Side-chain swaps in a minibinder against an MxaD family protein

The target is an MxaD family protein from a Cellvibrionales bacterium. Its site combines a helical face with neighboring loops rich in methionine and other nonpolar residues.

Target sequence: MHEIIAQKNIKAPLAMIWALVEDFSNLDWYSPATKVEKIASNNPDRKGEIRRIHMANMPEPVDEVLDRIDSDNHSIYYHIPGTPMANYQVCVSLTDDPDGGVNAKWHASFTEITVEGLTPEMMISIMEDTYSNMLEEISQAVQAG

Starting 73-residue binder: HIEEYIKKLKARGLDDDKIYYIITIIMPFAANRSDEEILEILLEVADNIIEAEAREAEEEDEEDEEEEEEEED

Predicted complex (target, then binder):
Amino acid sequence: MHEIIAQKNIKAPLAMIWALVEDFSNLDWYSPATKVEKIASNNPDRKGEIRRIHMANMPEPVDEVLDRIDSDNHSIYYHIPGTPMANYQVCVSLTDDPDGGVNAKWHASFTEITVEGLTPEMMISIMEDTYSNMLEEISQAVQAG
Amino acid sequence: HIEEYIKKLKARGLDDDKIYYIITIIMPFAANRSDEEILEILLEVADNIIEAEAREAEEEDEEDEEEEEEEED
């Protein structure tokens, strides 16, 4: 099993950060996204909600599927079907830092690479950088407003 | 931009099916990067495929050569 971890201490109230994270299909804060479609779930806990993410220079959108929102622990779980990483699962979580601010963590895991030419190390590096940038964009969004 | 990626990957020696596949798979995860950075990633993947294919061909040749040497020894 392979893991991807990106973390950032964000100097903002936890509730402000959580408001962005828990609104799963709203990525207004994520600059590469040009359009995000919400495919609502019939489940009252929202499990199965899909965010369909359109990005510039991409022929096809990416679907991400909501698995669980745990508001008590400020954690949201989702997965991404159809990736080069088998069983790709993600958890985004927020914890208060006793020394100040909020520790925001993007934690993903996968079992193997399913595409020739890619290695686990390459994908870990790519995704660490991507999630770190997403955390930076969240930080900028909550500090600007 | 995609057309430039296709052109450079073709020049590297990949066939069209592998080129399209690599671009489709990688681009969602590199959307925050410049065209130059994306191209670097795509070319690294292409080089890994080409190296793996060359290694497989080399291993087949070495296996045949090893069998001949063992028989002679």

The binder meets this site mainly through its second and third helices and the loop between them. All structures and binding outcomes here are computer predictions, with nothing measured. Each round makes one swap in the running best, initially the starting design.

1. Y21T changes the binder's Tyr21, in helix 2, which rests against the target's Val115. Set against the running best, the variant is predicted to be an equivalent binder. Thr21 makes no lasting contact, so the ring's touch on Val115 appears dispensable. The swap is not kept.

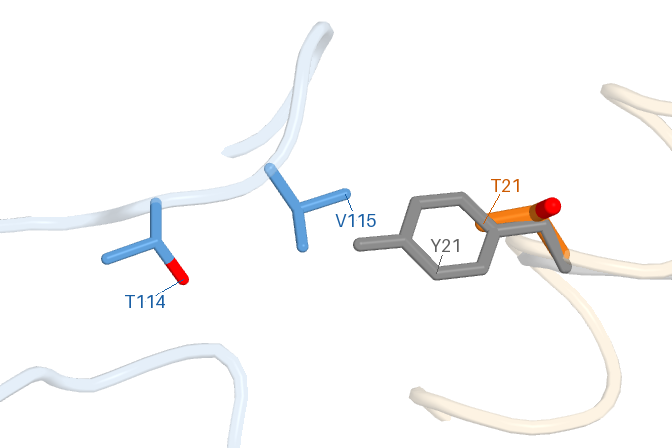
Y21T near target Thr114 and Val115, with the old side chain gray, the new one orange and target residues blue. Throughout, dashed lines are the polar contacts of just the one model drawn; the text goes by what most predictions agree on, which may be fewer bonds.

2. F29T alters the binder's Phe29, in helix 2, which sits among target Thr83, Pro84, Met85, Met123 and Met127 and makes a backbone hydrogen bond with Thr130. The computed verdict is a large loss. The variant cannot be placed on the target with confidence, probably because small, polar threonine cannot fill this hydrophobic pocket. Phe29 stays.

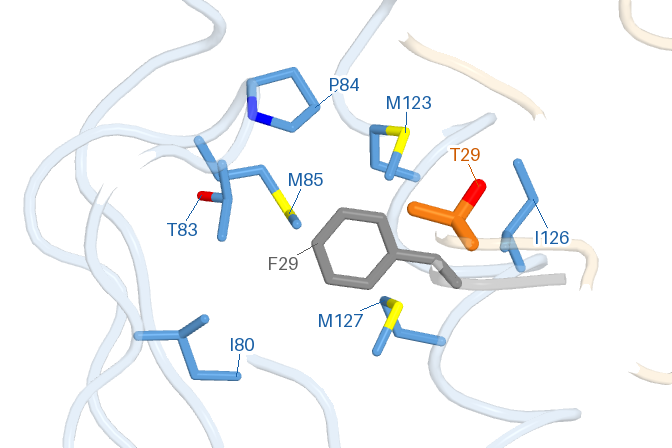
F29T with target Pro84, Met85, Met123 and Met127.

3. A31K replaces Ala31 in the binder's loop, which touches target Met55. The modelled effect on binding is neutral. Lys31 keeps that contact and hydrogen-bonds to the backbone of target Ala56, while binder Phe29 loses target Pro84 and Met85. These changes may offset one another, and Ala31 remains.

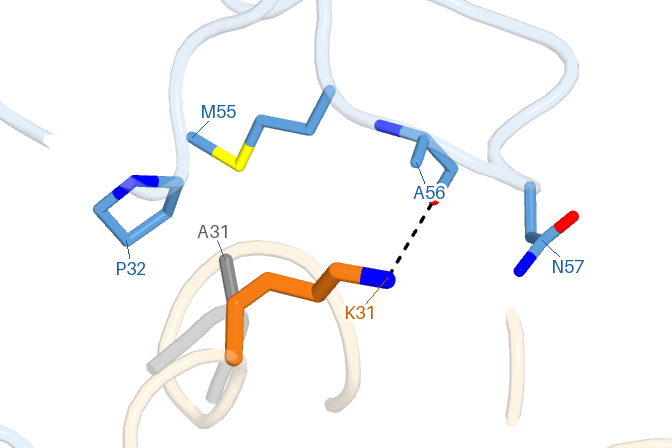
A31K beside target Met55 and Ala56.

4. N32Y changes the binder's loop residue Asn32, whose only partner is target Asn133. Predicted affinity goes up sharply. Tyr32 lies against target Tyr30, Pro32, Thr130, Asn133, Met134 and Glu137, and hydrogen-bonds to Glu137. The ring likely covers surface that asparagine leaves open, with its hydroxyl suited to the acidic edge. This variant becomes the running best.

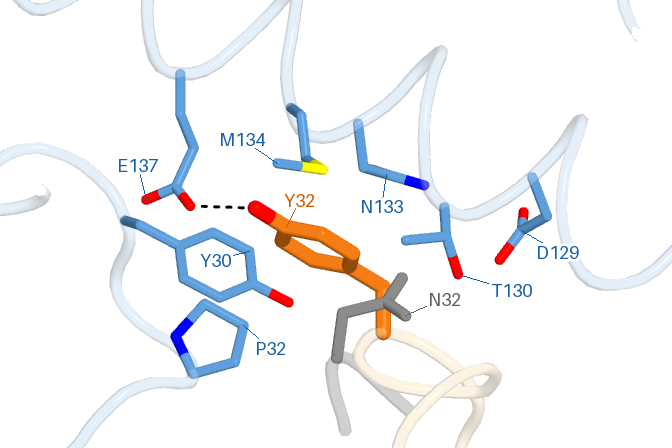
N32Y with target Tyr30, Pro32, Thr130, Asn133, Met134 and Glu137.

5. I26W replaces the binder's Ile26, a helix 2 residue in contact with target Leu118. The variant is predicted to be a much weaker binder than the running best. Trp26 leaves Leu118 for target Asn57, Met58 and Pro59, and binder Phe29 loses its backbone hydrogen bond. The ring may be too bulky for isoleucine's place, so Ile26 is retained.

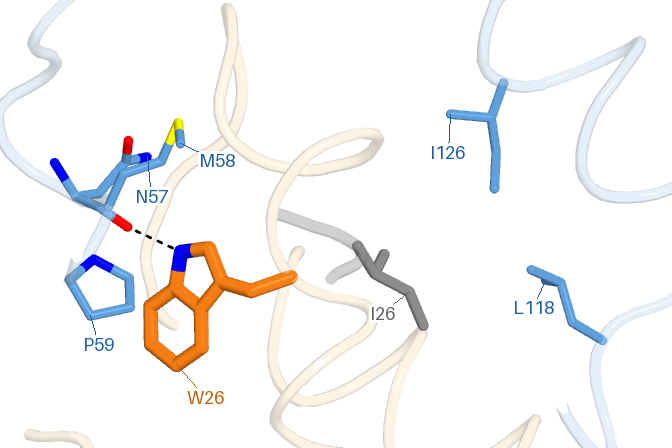
I26W with target Asn57, Met58, Pro59 and Leu118.

6. V45I adds a carbon to the binder's Val45, which meets target Gly117 from helix 3. The computed verdict is neutral. Ile45 also reaches target Leu118 and Met122, so there seems to be room here but little reward for filling it. Val45 stays.

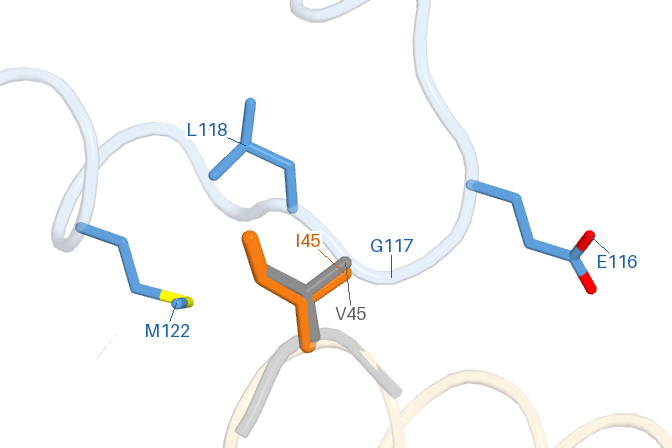
V45I beside target Gly117, Leu118 and Met122.

7. Y32V replaces the binder's Tyr32, which spans the target patch from Tyr30 to Glu137. The modelled effect on binding is strongly detrimental. Val32 touches only target Asn133, as the original asparagine does. It is presumably too short to cover the patch and has no hydroxyl to offer Glu137. The swap is dropped.

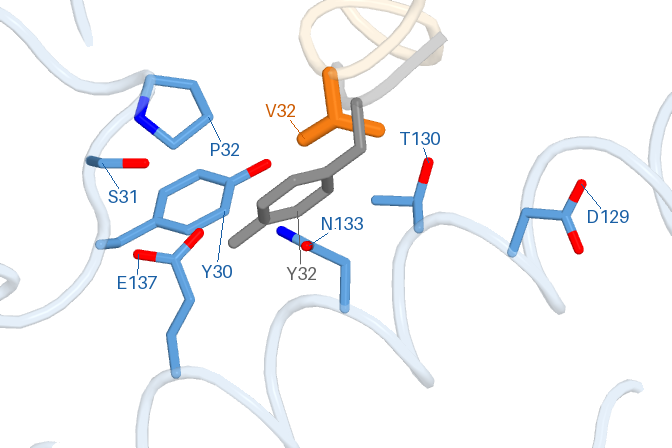
Y32V with target Tyr30, Pro32, Asn133 and Glu137.

8. Y21E puts an acid in place of the binder's Tyr21, the neighbor of target Val115. Predicted affinity stays about the same. Glu21 only grazes Val115, which suggests a peripheral position able to accept a charge. The running best is unchanged.

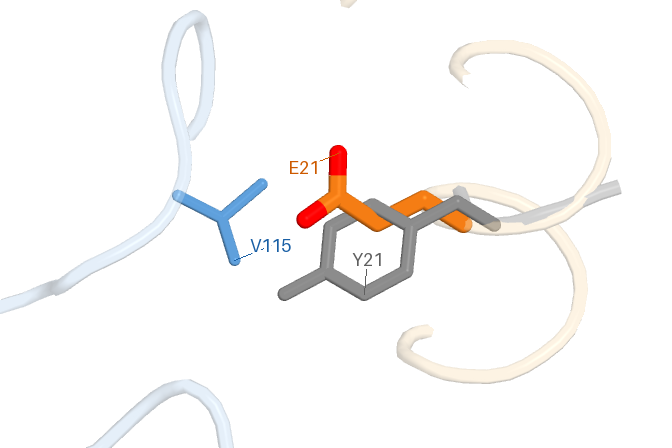
Y21E near target Val115.

9. Y21F removes the hydroxyl from the binder's Tyr21, again next to target Val115. In the prediction, the variant binds about as well as the running best. Phe21 preserves the contact, and neither hydroxyl nor ring seems to matter much here. Tyr21 remains.

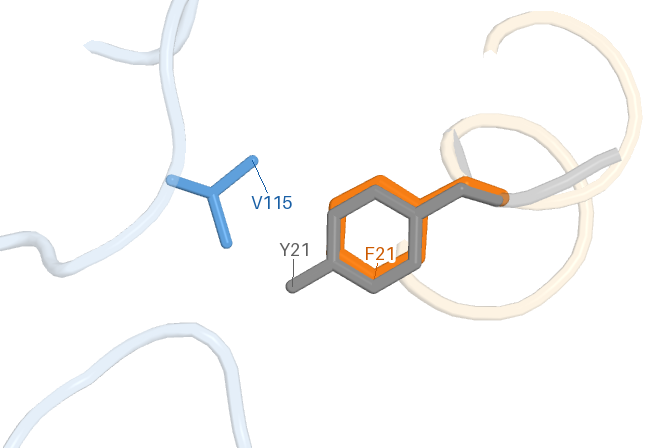
Y21F next to target Val115.

10. I26F exchanges the binder's Ile26, which leans on target Leu118, for phenylalanine. The computed verdict is a heavy loss. Phe26 gives up Leu118 and meets the target's Ile126 instead. Both aromatics tried here abandon Leu118, suggesting that a compact aliphatic shape matters more than hydrophobic bulk. The swap is discarded.

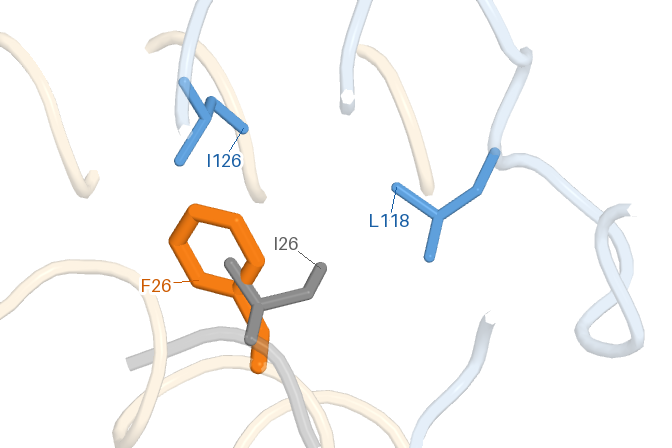
I26F with target Leu118 and Ile126.

11. Y32R places a positive charge at the binder's Tyr32, which covers target Tyr30 and Met134 and hydrogen-bonds to Glu137. The modelled effect on binding is markedly unfavorable. Arg32 forms a salt bridge with Glu137 and a hydrogen bond to target Ser31, but loses Tyr30, Thr130 and Met134. Charge pairing apparently cannot replace the ring's packing, and Tyr32 stays.

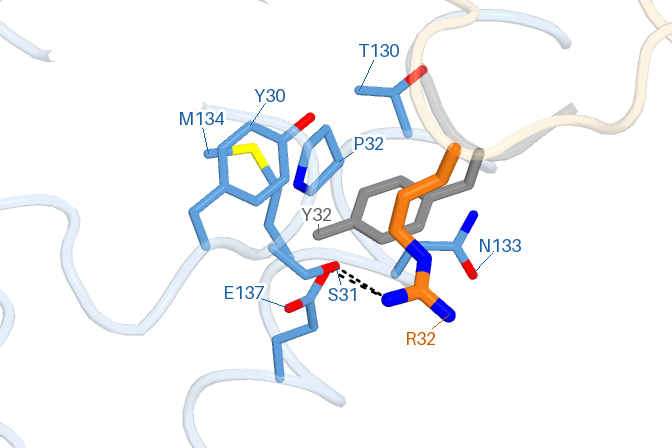
Y32R with target Tyr30, Ser31, Met134 and Glu137.

12. D16N removes the charge from the binder's Asp16, a helix 2 residue with no stable target contact. Predicted affinity is essentially unchanged. Asn16 finds no partner either, probably because the position lies away from the interface. The swap is not carried forward.

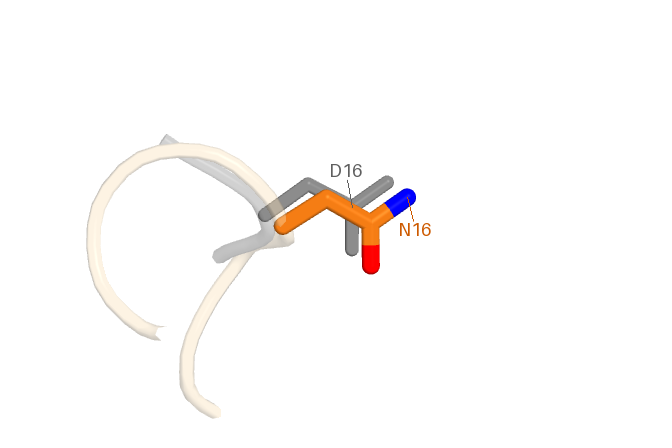
D16N, with no target residue near enough to draw.

13. P28Y replaces the binder's Pro28, in helix 2, which nestles against target Met58 and Val62. The variant is predicted to be a weaker binder than the running best. Tyr28 keeps Val62, reaches target Ile80 and hydrogen-bonds to Glu64, but loses Met58, while binder Phe29 loses target Pro84. A large, rigid ring may disturb the neighboring packing. Pro28 is kept.

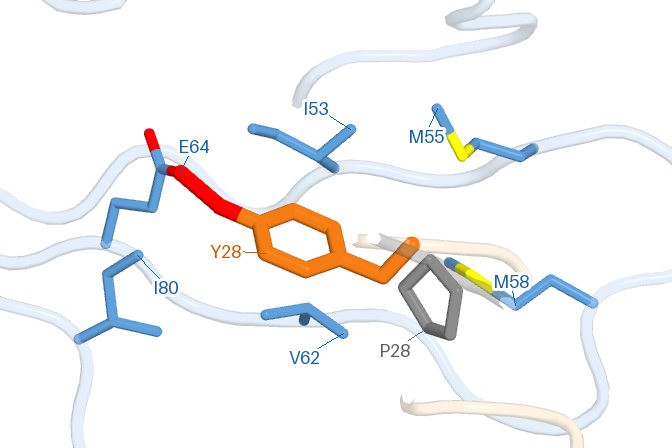
P28Y with target Met58, Val62, Glu64 and Ile80.

14. Y32L substitutes leucine for the binder's Tyr32, the hydrogen-bond partner of target Glu137. The computed verdict is a substantial loss. Leu32 holds target Tyr30, Pro32 and Asn133 but misses Thr130, Met134 and Glu137. Hydrophobicity alone seems insufficient without tyrosine's reach and polar tip, and the running best stands.

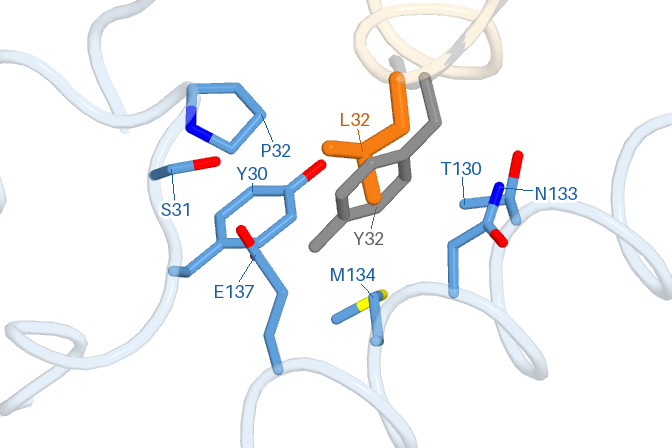
Y32L with target Tyr30, Pro32, Asn133 and Glu137.

15. P28K puts lysine at the binder's Pro28, beside target Met58 and Val62. The modelled effect on binding is neutral. Lys28 keeps both contacts and adds target Met55. Proline itself is thus not required, and a slender, flexible chain may adapt where tyrosine cannot. The swap is not adopted.

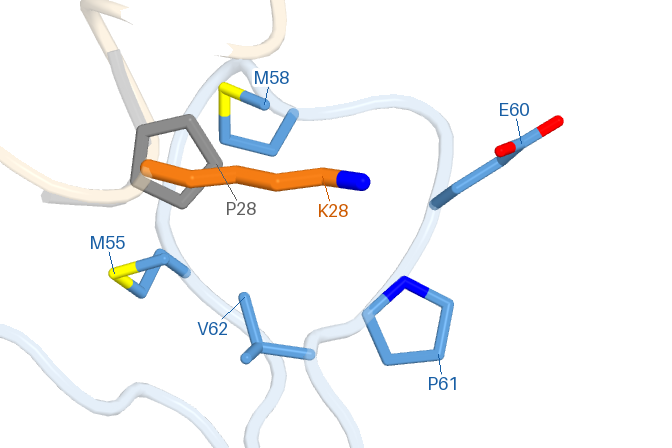
P28K beside target Met55, Met58 and Val62.

16. R33K changes the binder's loop residue Arg33, which in the running best hydrogen-bonds to target Ser125 and forms a salt bridge with Asp129. Predicted affinity holds level. Lys33 loses the Ser125 bonds but keeps the salt bridge and touches target Ile126, so either basic residue appears to serve. Arg33 remains.

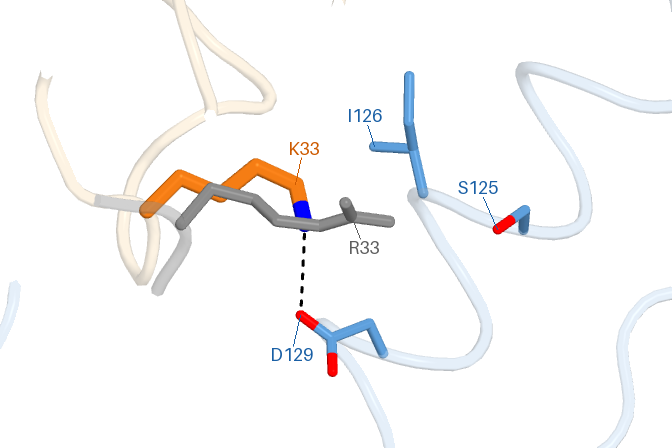
R33K with target Ser125, Ile126 and Asp129.

17. I23Y replaces the binder's Ile23, in helix 2, which just brushes target Met58. The variant is predicted to be a stronger binder and becomes the running best. Tyr23 has no persistent target contact, so direct interactions do not explain the gain. A small repositioning may contribute: binder Thr24, Phe29 and Val45 pick up target Pro59, Met85 and Leu118 respectively, although a few other contacts lapse.

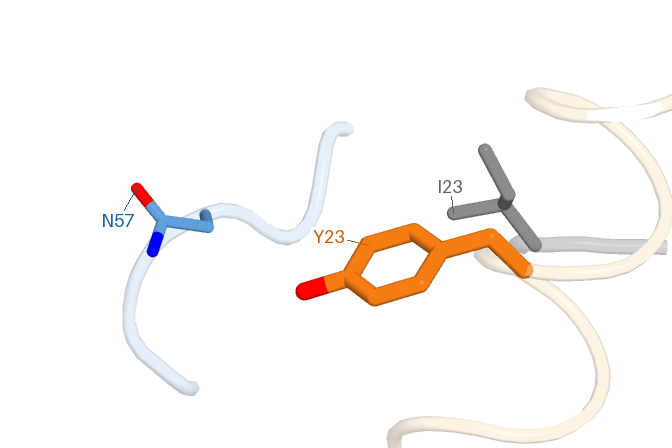
I23Y near target Asn57.

18. P28Y is now made alongside the binder's Tyr23, with Pro28 still against target Met58 and Val62. The computed verdict is a loss. Tyr28 keeps both partners this time, adds target Ile53 and Met55, and hydrogen-bonds to Glu64. Binder Phe29 again loses target Pro84, though neutral swaps at position 21 do that too. The ring may crowd its surroundings, but the contacts leave the cause unsettled. Pro28 stays.

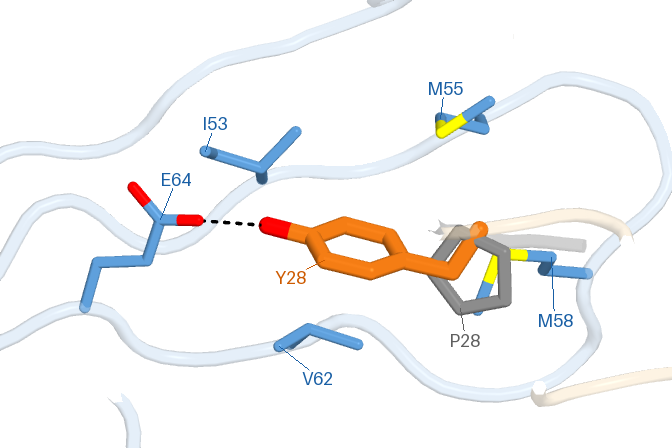
P28Y with target Ile53, Met55, Met58, Val62 and Glu64.

The best design overall is the round 17 variant, N32Y/I23Y. It has a confidently modelled interface and is predicted to bind far better than the start.

Final sequence: HIEEYIKKLKARGLDDDKIYYIYTIIMPFAAYRSDEEILEILLEVADNIIEAEAREAEEEDEEDEEEEEEEED

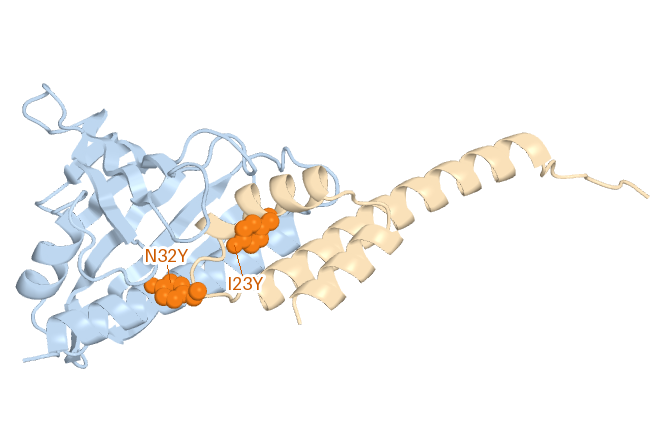
The final complex, with the target pale blue, the binder pale orange and the side chains changed by N32Y/I23Y as orange spheres.

The predictions favor an interface carried by three binder positions. Position 29 wants a large hydrophobic residue, here phenylalanine, in the pocket lined by target Ile80, Pro84, Met85, Met123 and Met127. Position 32 wants tyrosine, lying across target Tyr30, Pro32 and Met134 and hydrogen-bonding to Glu137. Position 26 favors isoleucine over larger aromatics, even though it has no steady target contact in the final model.

Around these, the predictions favor tyrosine at binder position 23, for uncertain reasons, and accept proline or lysine at 28 and either arginine or lysine at 33, opposite target Asp129. Binder positions 16, 21, 31 and 45 tolerate the swaps tried without benefiting. The choices they disfavor are threonine at 29, bulky rings at 26, tyrosine at 28, and asparagine, valine, leucine or arginine at 32. On this target, extra contacts alone are a poor guide to predicted affinity, and the shape of the side chain at those few positions appears to count for more.